# Molecular recognition of a PadR domain protein by a minibinder

The target is the transcription regulator PadR N-terminal domain-containing protein from Candidatus Marsarchaeota group 2.

Target sequence: MVSGIRLTTIDKLLIDKHLSVYPSYIVIMRRRQSEKVLRGIITLLILLELYRAPKHGYELQKRLNGALGYTLPAGSVYVLLRSLTRRGYVRVTSSQRVRGRRVVMYELTEDGKAFLKAHREPLRIVGQVLVQILSAIDSIE

Starting minibinder sequence: MSDEELKQKILKVIKEYLEELGEWHEEDKELYEAIVEYAIKTAKTYDEVIELIVSALWIINADTPFDPEKLAEKLKKI

A model of the two together, with the target as the first chain:
């Protein structure tokens, strides 16, 4: 933990002069690094949710927000779904307009299922490392 | 070869591979450095270093056309 990292008086003064340049830059850098890791994980979570059942995009968004404890940017799930569809891992099963809103149903393809399953061993390896780190942290007085 | 030299060689391979995919972003450099450092420090063999790096990178790059076997092959040449 890097202690003492916080918005300083200097950061507040720069906000007054440049209106959210430097504080936004710091937040953006941390958010981008978290977003990189999360985008990979969210991709695998999307595949898992669709393995369980075909779902509308809004259902996926809701499930992912719940699983992460964080509200994802509105378009981020759809960007990933578009990419997964282009890569052949997801397909659209229906696209309908309900109360003026476009409602798209997605399902996992056989290639998407295989891609998800291929991550079993990488996830087991990384998961074991995470468990070891958590156990070590829990032992700290 | 020192752990620092190995780290830099591994990071160069990772960077070049991700550049081929159009997925290298400089703001991710510290993340990849941390992963590589951890793998070198904790693994007992170079094969284990590769396995850990490739596993972690495939998970965090699952939204891209990242190919774990291709990166592993490139790393084995070090």
């Amino acid at each position: 933990m890097v202690s003492g990292i916080r918005l300083t008086t200097i950061d507040k003064l720069l906000i007054d002069k440049h209106l959210s340049v430097y504080p936004s830059y710091i937040v953006i850098m941390r958010r981008r690094q978290s977003e990189k890791v999360l985008r990979g994980i969210i991709t695998l979570l999307i595949l898992l949710e669709l393995y369980r059942a075909p779902k509308h995009g809004y259902e996926l968004q809701k499930r992912l927000n719940g699983a992460l404890g964080y509200t994802l940017p509105a378009g981020s799930v759809y960007v990933l779904l578009r990419s997964l569809t282009r890569r052949g891992y997801v397909r659209v099963t229906s696209s309908q307009r309900v109360r003026g809103r476009r409602v798209v149903m997605y399902e996992l393809t056989e290639d998407g299922k295989a891609f998800l399953k291929a991550h079993r061993e990488p996830l087991r390896i990384v998961g074991q490392v995470l468990v070891q780190i958590l156990s070590a942290i829990d032992s700290i007085e | 070869m020192s752990d620092e030299e190995l780290k830099q060689k591994i990071l160069k391979v990772i960077k070049e591979y991700l550049e081929e995919l159009g997925e290298w972003h400089e703001e991710d450099k510290e993340l990849y450095e941390a992963i590589v450092e951890y793998a070198i420090k904790t693994a007992k063999t170079y094969d284990e270093v590769i396995e850990l790096i490739v596993s972690a990178l495939w998970i965090i790059n699952a939204d891209t056309p990242f190919d774990p076997e291709k990166l592993a092959e490139k790393l084995k040449k070090i």

All structures and binding effects described here are computed predictions, and none has been measured.

## Position 59 in the binder's third helix

The first candidate changes binder isoleucine 59 to tryptophan, and the modelled interface deteriorates sharply. In the parent sequence, meaning the best design so far, Ile59 rests against a nonpolar patch formed by target Pro122, Leu123 and Val126. With tryptophan, no reliable binding arrangement emerges, which suggests that the indole ring is too large for the space.

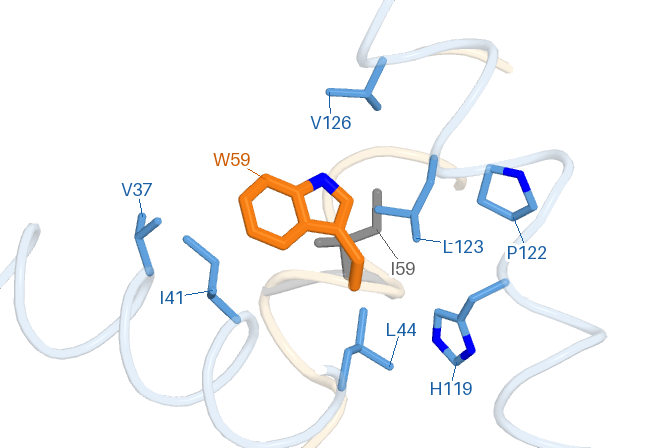
Isoleucine 59 to tryptophan, with the old side chain in gray, the new one in orange, and target residues including Pro122, Leu123 and Val126 in blue. Throughout, dashed lines are the polar contacts of just the one model drawn; only those that persist from model to model count as bonds in the text.

The next candidate combines tyrosine 38 to arginine, in the second helix, with glutamate 51 to aspartate and isoleucine 59 to valine. It scores below the parent sequence. Arg38 still lies against target Val129, and Val59 keeps the isoleucine's partners, but the shorter Asp51 no longer holds target Ile125. New contacts from binder Ser55 to target Ile125 and from binder Ala62 to target Phe115 do not compensate. Shortened side chains may loosen the fit, although no single substitution can be blamed.

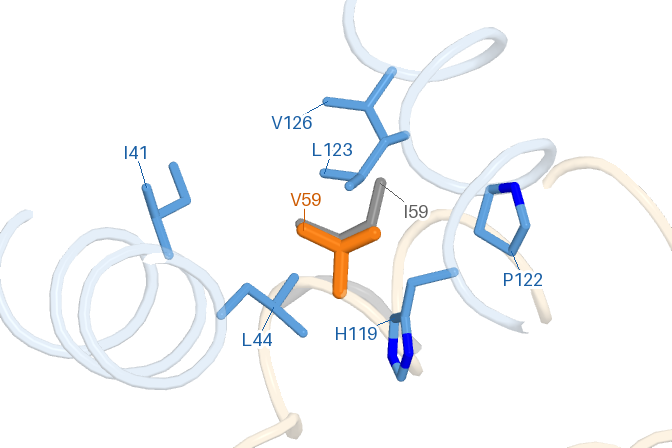
Isoleucine 59 to valine, beside target Pro122, Leu123 and Val126.

Isoleucine 59 to leucine, made alone, is predicted to diminish binding greatly. Leucine keeps target Leu123 and Val126 but exchanges Pro122 for Leu44, while binder Ser55 and Ala62 gain the same contacts as in the previous candidate. Because leucine and isoleucine differ only in where they branch, this patch appears to select for shape as well as hydrophobicity.

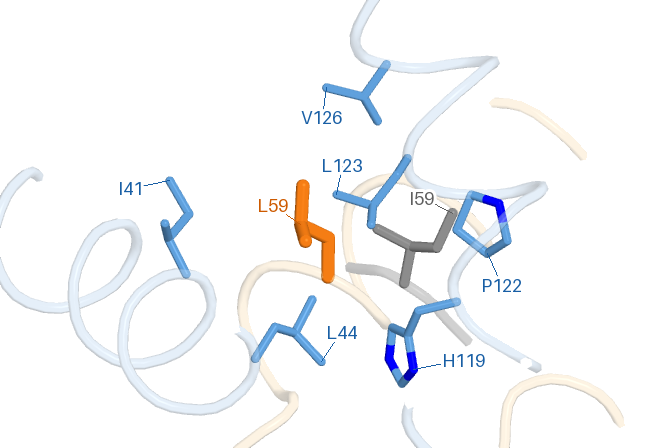
Isoleucine 59 to leucine, among target Leu44, Pro122, Leu123 and Val126.

## The second helix, the third helix and the following loop

Alanine 62 to phenylalanine, in the loop after the third helix, gives a far poorer predicted binder. The alanine sits against target Gly40, Thr43 and Leu44, and its backbone forms a hydrogen bond with target Arg87. The phenylalanine variant cannot be placed on the target with confidence. A glycine on a helix surface lets a partner approach closely, probably leaving room here for a methyl group but not a ring.

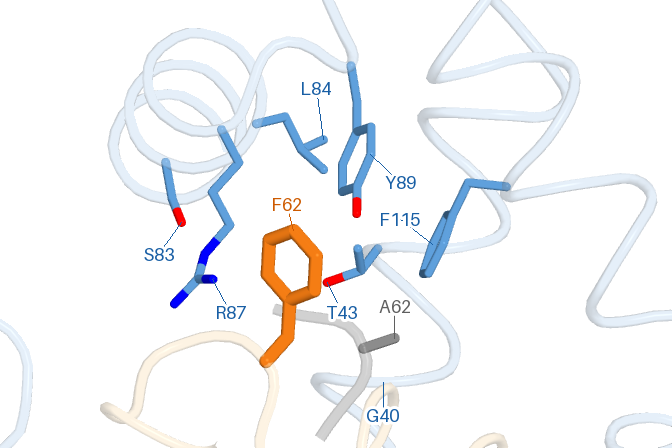
Alanine 62 to phenylalanine, near target Gly40, Thr43, Arg87 and Phe115.

In the second helix, leucine 31 to tryptophan is predicted to be tolerated, with no clear gain. Either side chain leans on target Val37, so this site seems to accommodate extra bulk without rewarding it. The parent sequence keeps leucine.

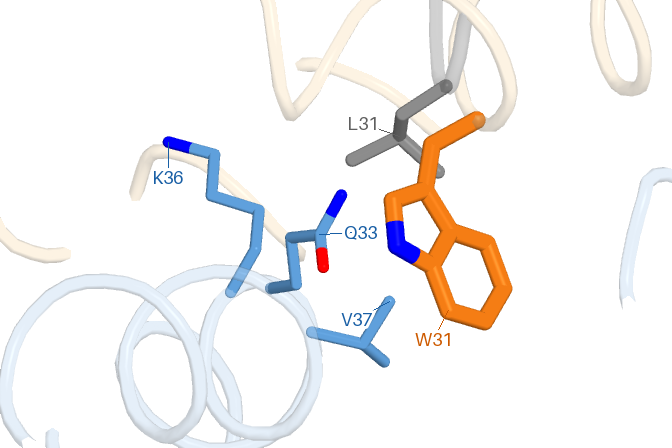
Leucine 31 to tryptophan, with target Gln33, Lys36 and Val37.

A candidate carrying aspartate 28 to arginine, isoleucine 59 to methionine and proline 65 to phenylalanine scores far below the parent sequence. Originally, Asp28 in the second helix meets target Lys36, and Pro65 in the loop grazes target Arg87. The variant yields no dependable complex. Repulsion between arginine and lysine is a possible cause, as is the altered shape at position 59, but their effects cannot be separated.

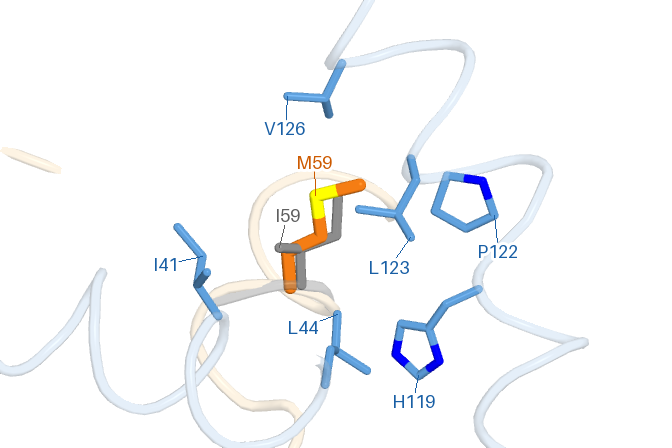
Isoleucine 59 to methionine, overlaid on the parent's pose near target Pro122, Leu123 and Val126.

Changing glutamate 51 to valine in the third helix is predicted to be damaging. Glutamate lies along target Ile125, whereas valine only brushes it. Aspartate also lost its hold here, so reach may matter more than charge: the methylene groups of a long polar side chain can supply useful nonpolar contact.

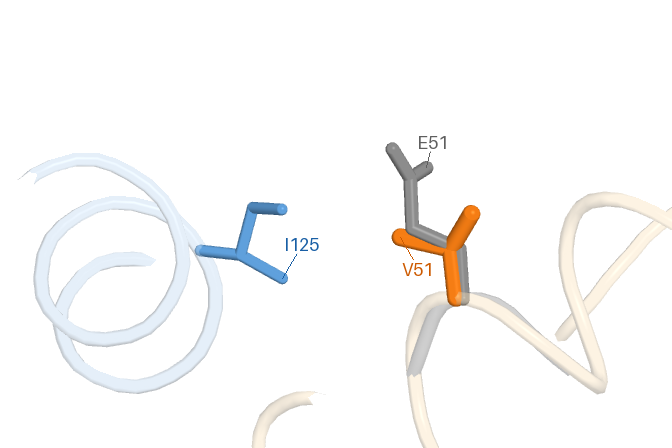
Glutamate 51 to valine, opposite target Ile125.

## The loop beside target Arg87

With threonine 64 to isoleucine, the modelled interface improves. Both residues form a hydrogen bond to target Arg87 through the backbone, and no new contact explains the gain. Isoleucine retains threonine's branching while replacing its hydroxyl with hydrocarbon, which might help the loop settle. The substitution is carried forward into the parent sequence.

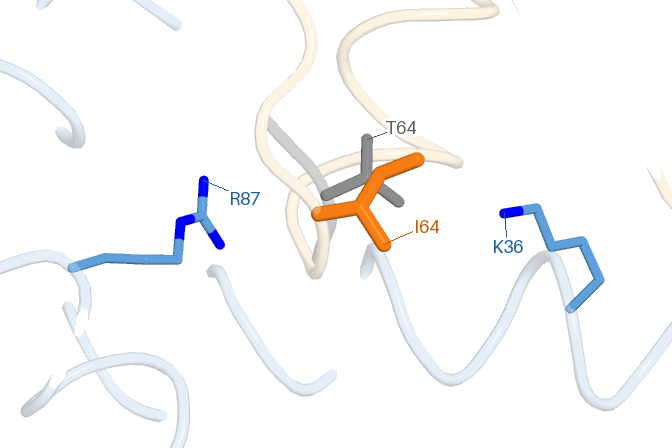
Threonine 64 to isoleucine, with target Lys36 and Arg87.

One position along, proline 65 to aspartate scores about level with the new parent sequence. Where proline made only glancing contact, aspartate lies against target Arg87 and forms a salt bridge with it. The cost of removing water from the charges, or of losing proline's rigidity, may cancel the benefit. Proline stays.

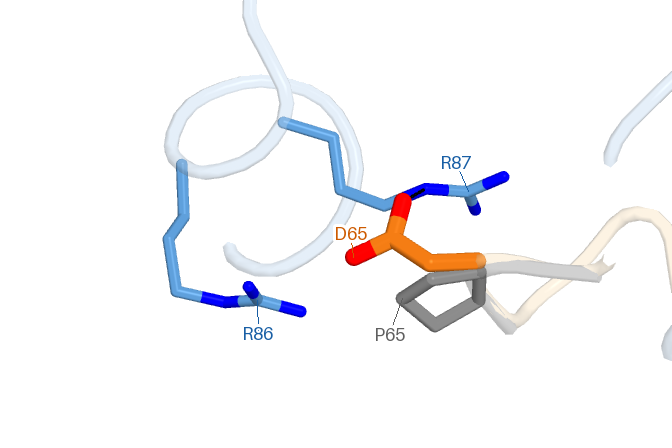
Proline 65 to aspartate, beside target Arg86 and Arg87.

Aspartate 63 to leucine is predicted to diminish binding severely. Leucine spreads across target Arg39, Thr43, Leu80 and Leu84, but cannot reproduce the aspartate's salt bridge to Arg39. Binder Ala62 loses both its contact with target Gly40 and its hydrogen bond to target Arg87, and binder Trp58 parts from target Phe115. New interactions of binder Asp28 and Ile60 with target Lys36 do not offset this. The aspartate apparently helps to seat the whole loop, a role that added hydrophobic contact does not fill.

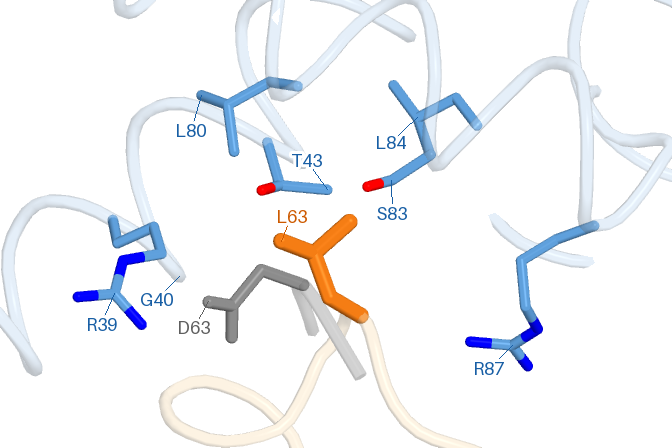
Aspartate 63 to leucine, among target Arg39, Thr43, Leu80, Leu84 and Arg87.

## The helix–loop junction and the second helix

Glutamate 30 to aspartate, tryptophan 58 to proline and alanine 62 to isoleucine together make a much poorer predicted binder. In the parent sequence, Glu30 only skims target Met29 and Gln33, while Trp58 covers target Phe115, Ala118, His119 and Pro122. The candidate has no trustworthy placement. Proline could distort the third helix as well as removing the ring, and isoleucine could crowd target Gly40.

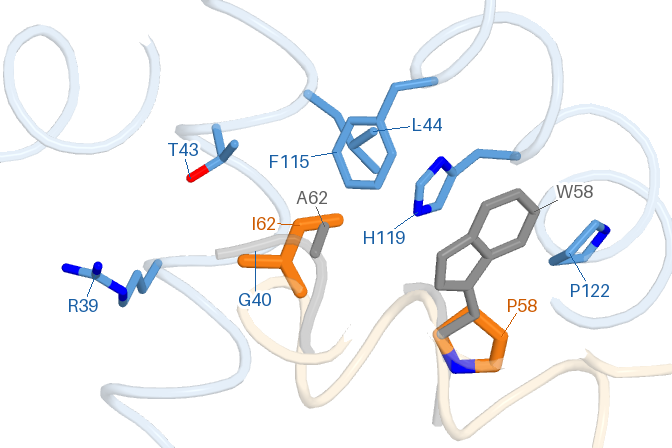
Alanine 62 to isoleucine and tryptophan 58 to proline, with target Gly40, Thr43, Phe115 and His119.

When tryptophan 58 to leucine is joined by isoleucine 59 to glutamate and alanine 62 to proline, the modelled interface deteriorates drastically. The complex is too uncertain for its contacts to be read. Plausible contributors are the smaller surface at position 58, a charge facing target Leu123 and Val126, and a constrained backbone where the loop meets the target.

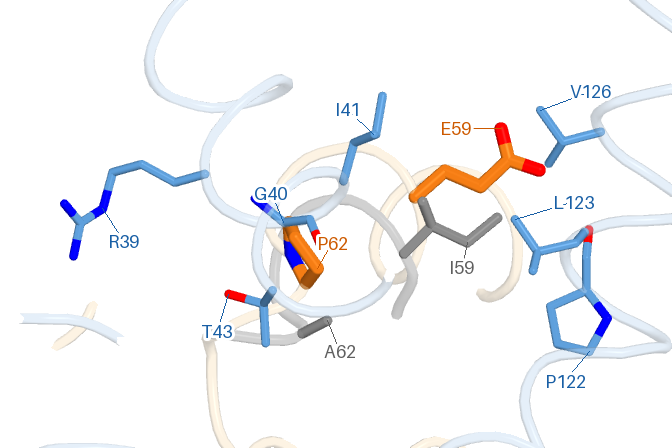
Isoleucine 59 to glutamate and alanine 62 to proline, overlaid on the parent's pose near target Gly40, Thr43, Leu123 and Val126.

Glutamate 37 to aspartate, in the second helix, leaves predicted binding essentially unchanged. Neither residue makes lasting contact with the target, and the charge is conserved. The substitution is not retained.

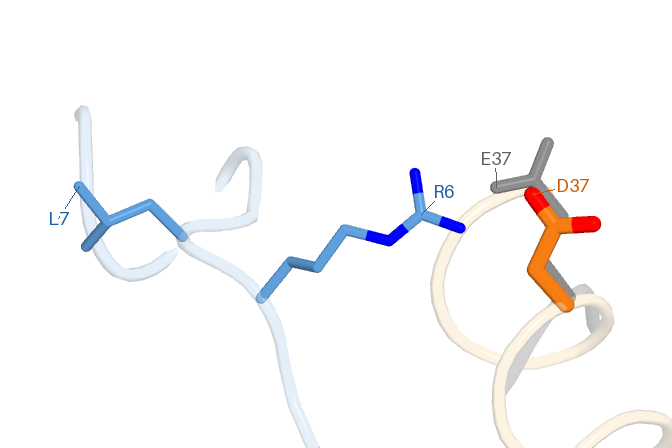
Glutamate 37 to aspartate, shown with target Arg6 and Leu7.

Back in the loop, isoleucine 64 to phenylalanine scores about the same as the parent sequence. The backbone hydrogen bond to target Arg87 persists, binder Asp63 adds a backbone hydrogen bond to target Ser83, and binder Pro65 settles against Arg87. These additions bring no clear advantage. The position seems to accept either hydrophobic residue, and isoleucine remains.

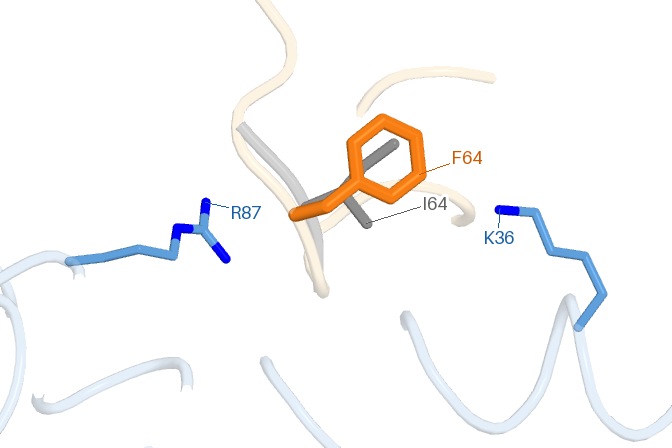
Isoleucine 64 to phenylalanine, with target Lys36 and Arg87.

On its own, tryptophan 58 to lysine is predicted to diminish binding. Lysine still reaches target Ala118, His119 and Pro122 from the third helix, but loses Phe115. Its flexible hydrocarbon stem probably replaces only part of the broad, rigid indole surface.

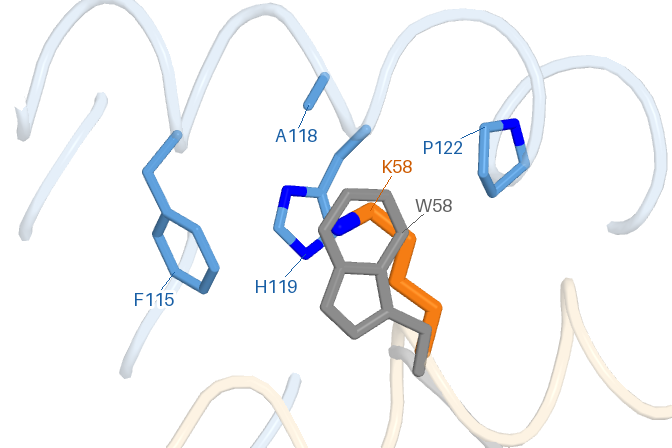
Tryptophan 58 to lysine, against target Phe115, Ala118, His119 and Pro122.

The combination of glutamate 27 to aspartate, isoleucine 59 to threonine and alanine 62 to serine is predicted to be highly damaging. In the second helix, Asp27 scarcely reaches target Arg32, on which the glutamate rested. Thr59 keeps only target Val126. Ser62 forms a hydrogen bond to the backbone of target Gly40 and contacts Leu44 and Phe115, but no longer Thr43. Each change is chemically modest, yet together they seem to thin the packing and put hydroxyl groups into largely nonpolar surroundings.

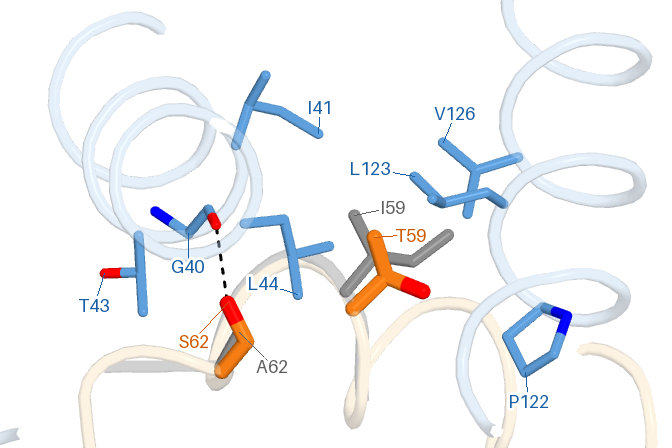
Alanine 62 to serine and isoleucine 59 to threonine, near target Gly40, Leu44, Pro122 and Val126.

## Around the rim of the interface

A candidate with lysine 7 to tryptophan, glutamate 30 to isoleucine and asparagine 61 to alanine scores far below the parent sequence. Position 7, in the first helix, has no stable target contact in either form. Ile30 now rests on target Met29 and Gln33, and binder Trp58 gains a backbone hydrogen bond to target His119. In the third helix, however, Ala61 forfeits the asparagine's hydrogen bond to target Lys36. That loss is a reasonable suspect, although it is not tested alone.

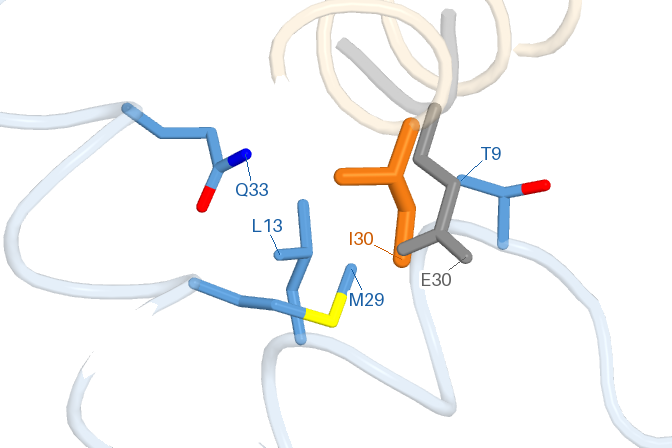
Glutamate 30 to isoleucine, with target Thr9, Leu13, Met29 and Gln33.

Tyrosine 17 to valine in the first helix, together with the loop substitutions alanine 43 to lysine and aspartate 67 to asparagine, is predicted to boost binding. Positions 17 and 67 have no persistent target contact before or after, and Lys43 just grazes target Val129. Elsewhere, binder Ser55 gains contact with target Ile125, but it also did so in poorer candidates. The contacts therefore leave the gain unexplained, and an indirect effect on the binder's fold is possible. All three substitutions enter the parent sequence.

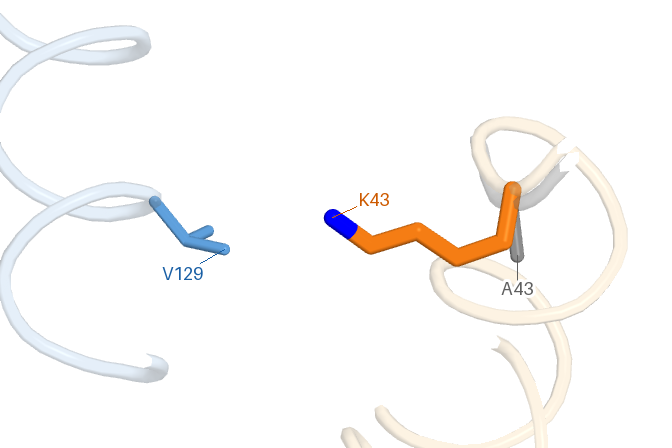
Alanine 43 to lysine, near target Val129.

With aspartate 28 to leucine, tyrosine 38 to arginine and isoleucine 64 to tyrosine, the modelled interface deteriorates greatly. The binder shifts on the target: Leu28 is out of contact with target Lys36, and Tyr64 lacks the backbone bond to target Arg87. Arg38 leaves target Val129 for Gln128 and a hydrogen bond with Gln132. Binder Ala34 now meets target Val129, and binder Leu52 meets target Glu121 and Pro122, while binder Glu27 and Leu31 lose their partners. The new contacts seem a poor exchange for the old, though the shift cannot be assigned to one substitution. The parent sequence stands.

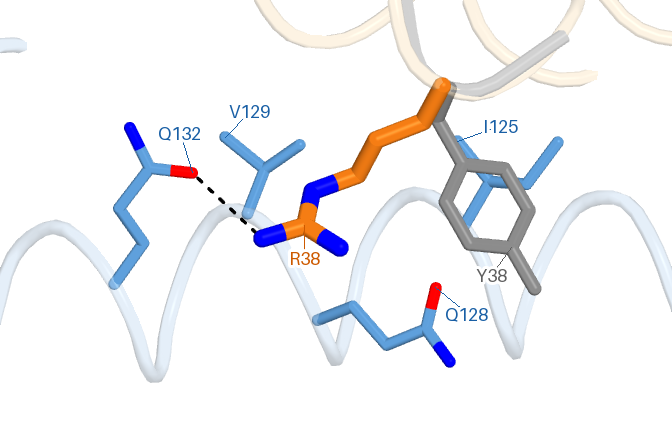
Tyrosine 38 to arginine, with the parent binder overlaid on the new pose near target Ile125, Gln128, Val129 and Gln132.

## The interface as a whole

The best design overall carries tyrosine 17 to valine, alanine 43 to lysine, threonine 64 to isoleucine and aspartate 67 to asparagine. It is a far better predicted binder than the starting design, and its interface is modelled with confidence.

Final sequence: MSDEELKQKILKVIKEVLEELGEWHEEDKELYEAIVEYAIKTKKTYDEVIELIVSALWIINADIPFNPEKLAEKLKKI

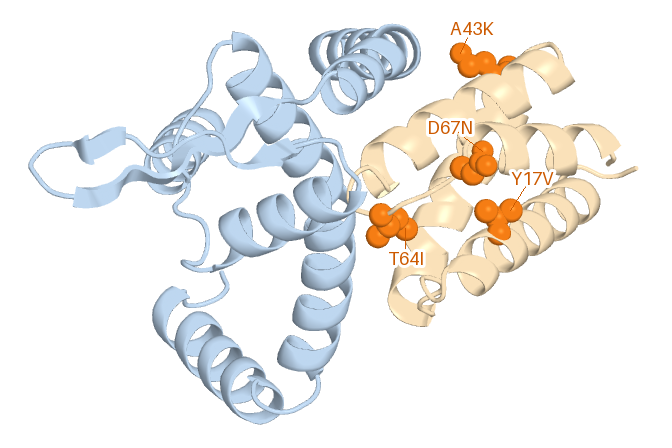
The final complex, with the target in pale blue, the binder in pale orange and the side chains that differ from the start as orange spheres.

The predictions favor a closely fitted nonpolar center at the end of the binder's third helix. This means a broad aromatic tryptophan at position 58 against target Phe115, Ala118, His119 and Pro122, isoleucine at 59 against target Pro122, Leu123 and Val126, and a small alanine at 62 over target Gly40. In the loop they favor aspartate at 63, paired with target Arg39, and hydrophobic isoleucine or phenylalanine at 64, with the backbone of positions 62 to 64 bonded to target Arg87.

Around this center, glutamate at 51 provides the reach to target Ile125. The favored design also keeps binder Glu27 at target Arg32, binder Asp28 and Asn61 at target Lys36, and binder Tyr38 at target Val129. Support for these, and for the new residues at 17, 43 and 67, comes only from combined substitutions. The predictions argue against bulk at 62, reshaping at 59, removal of the ring at 58 and trading the charge at 63 for hydrophobic contact.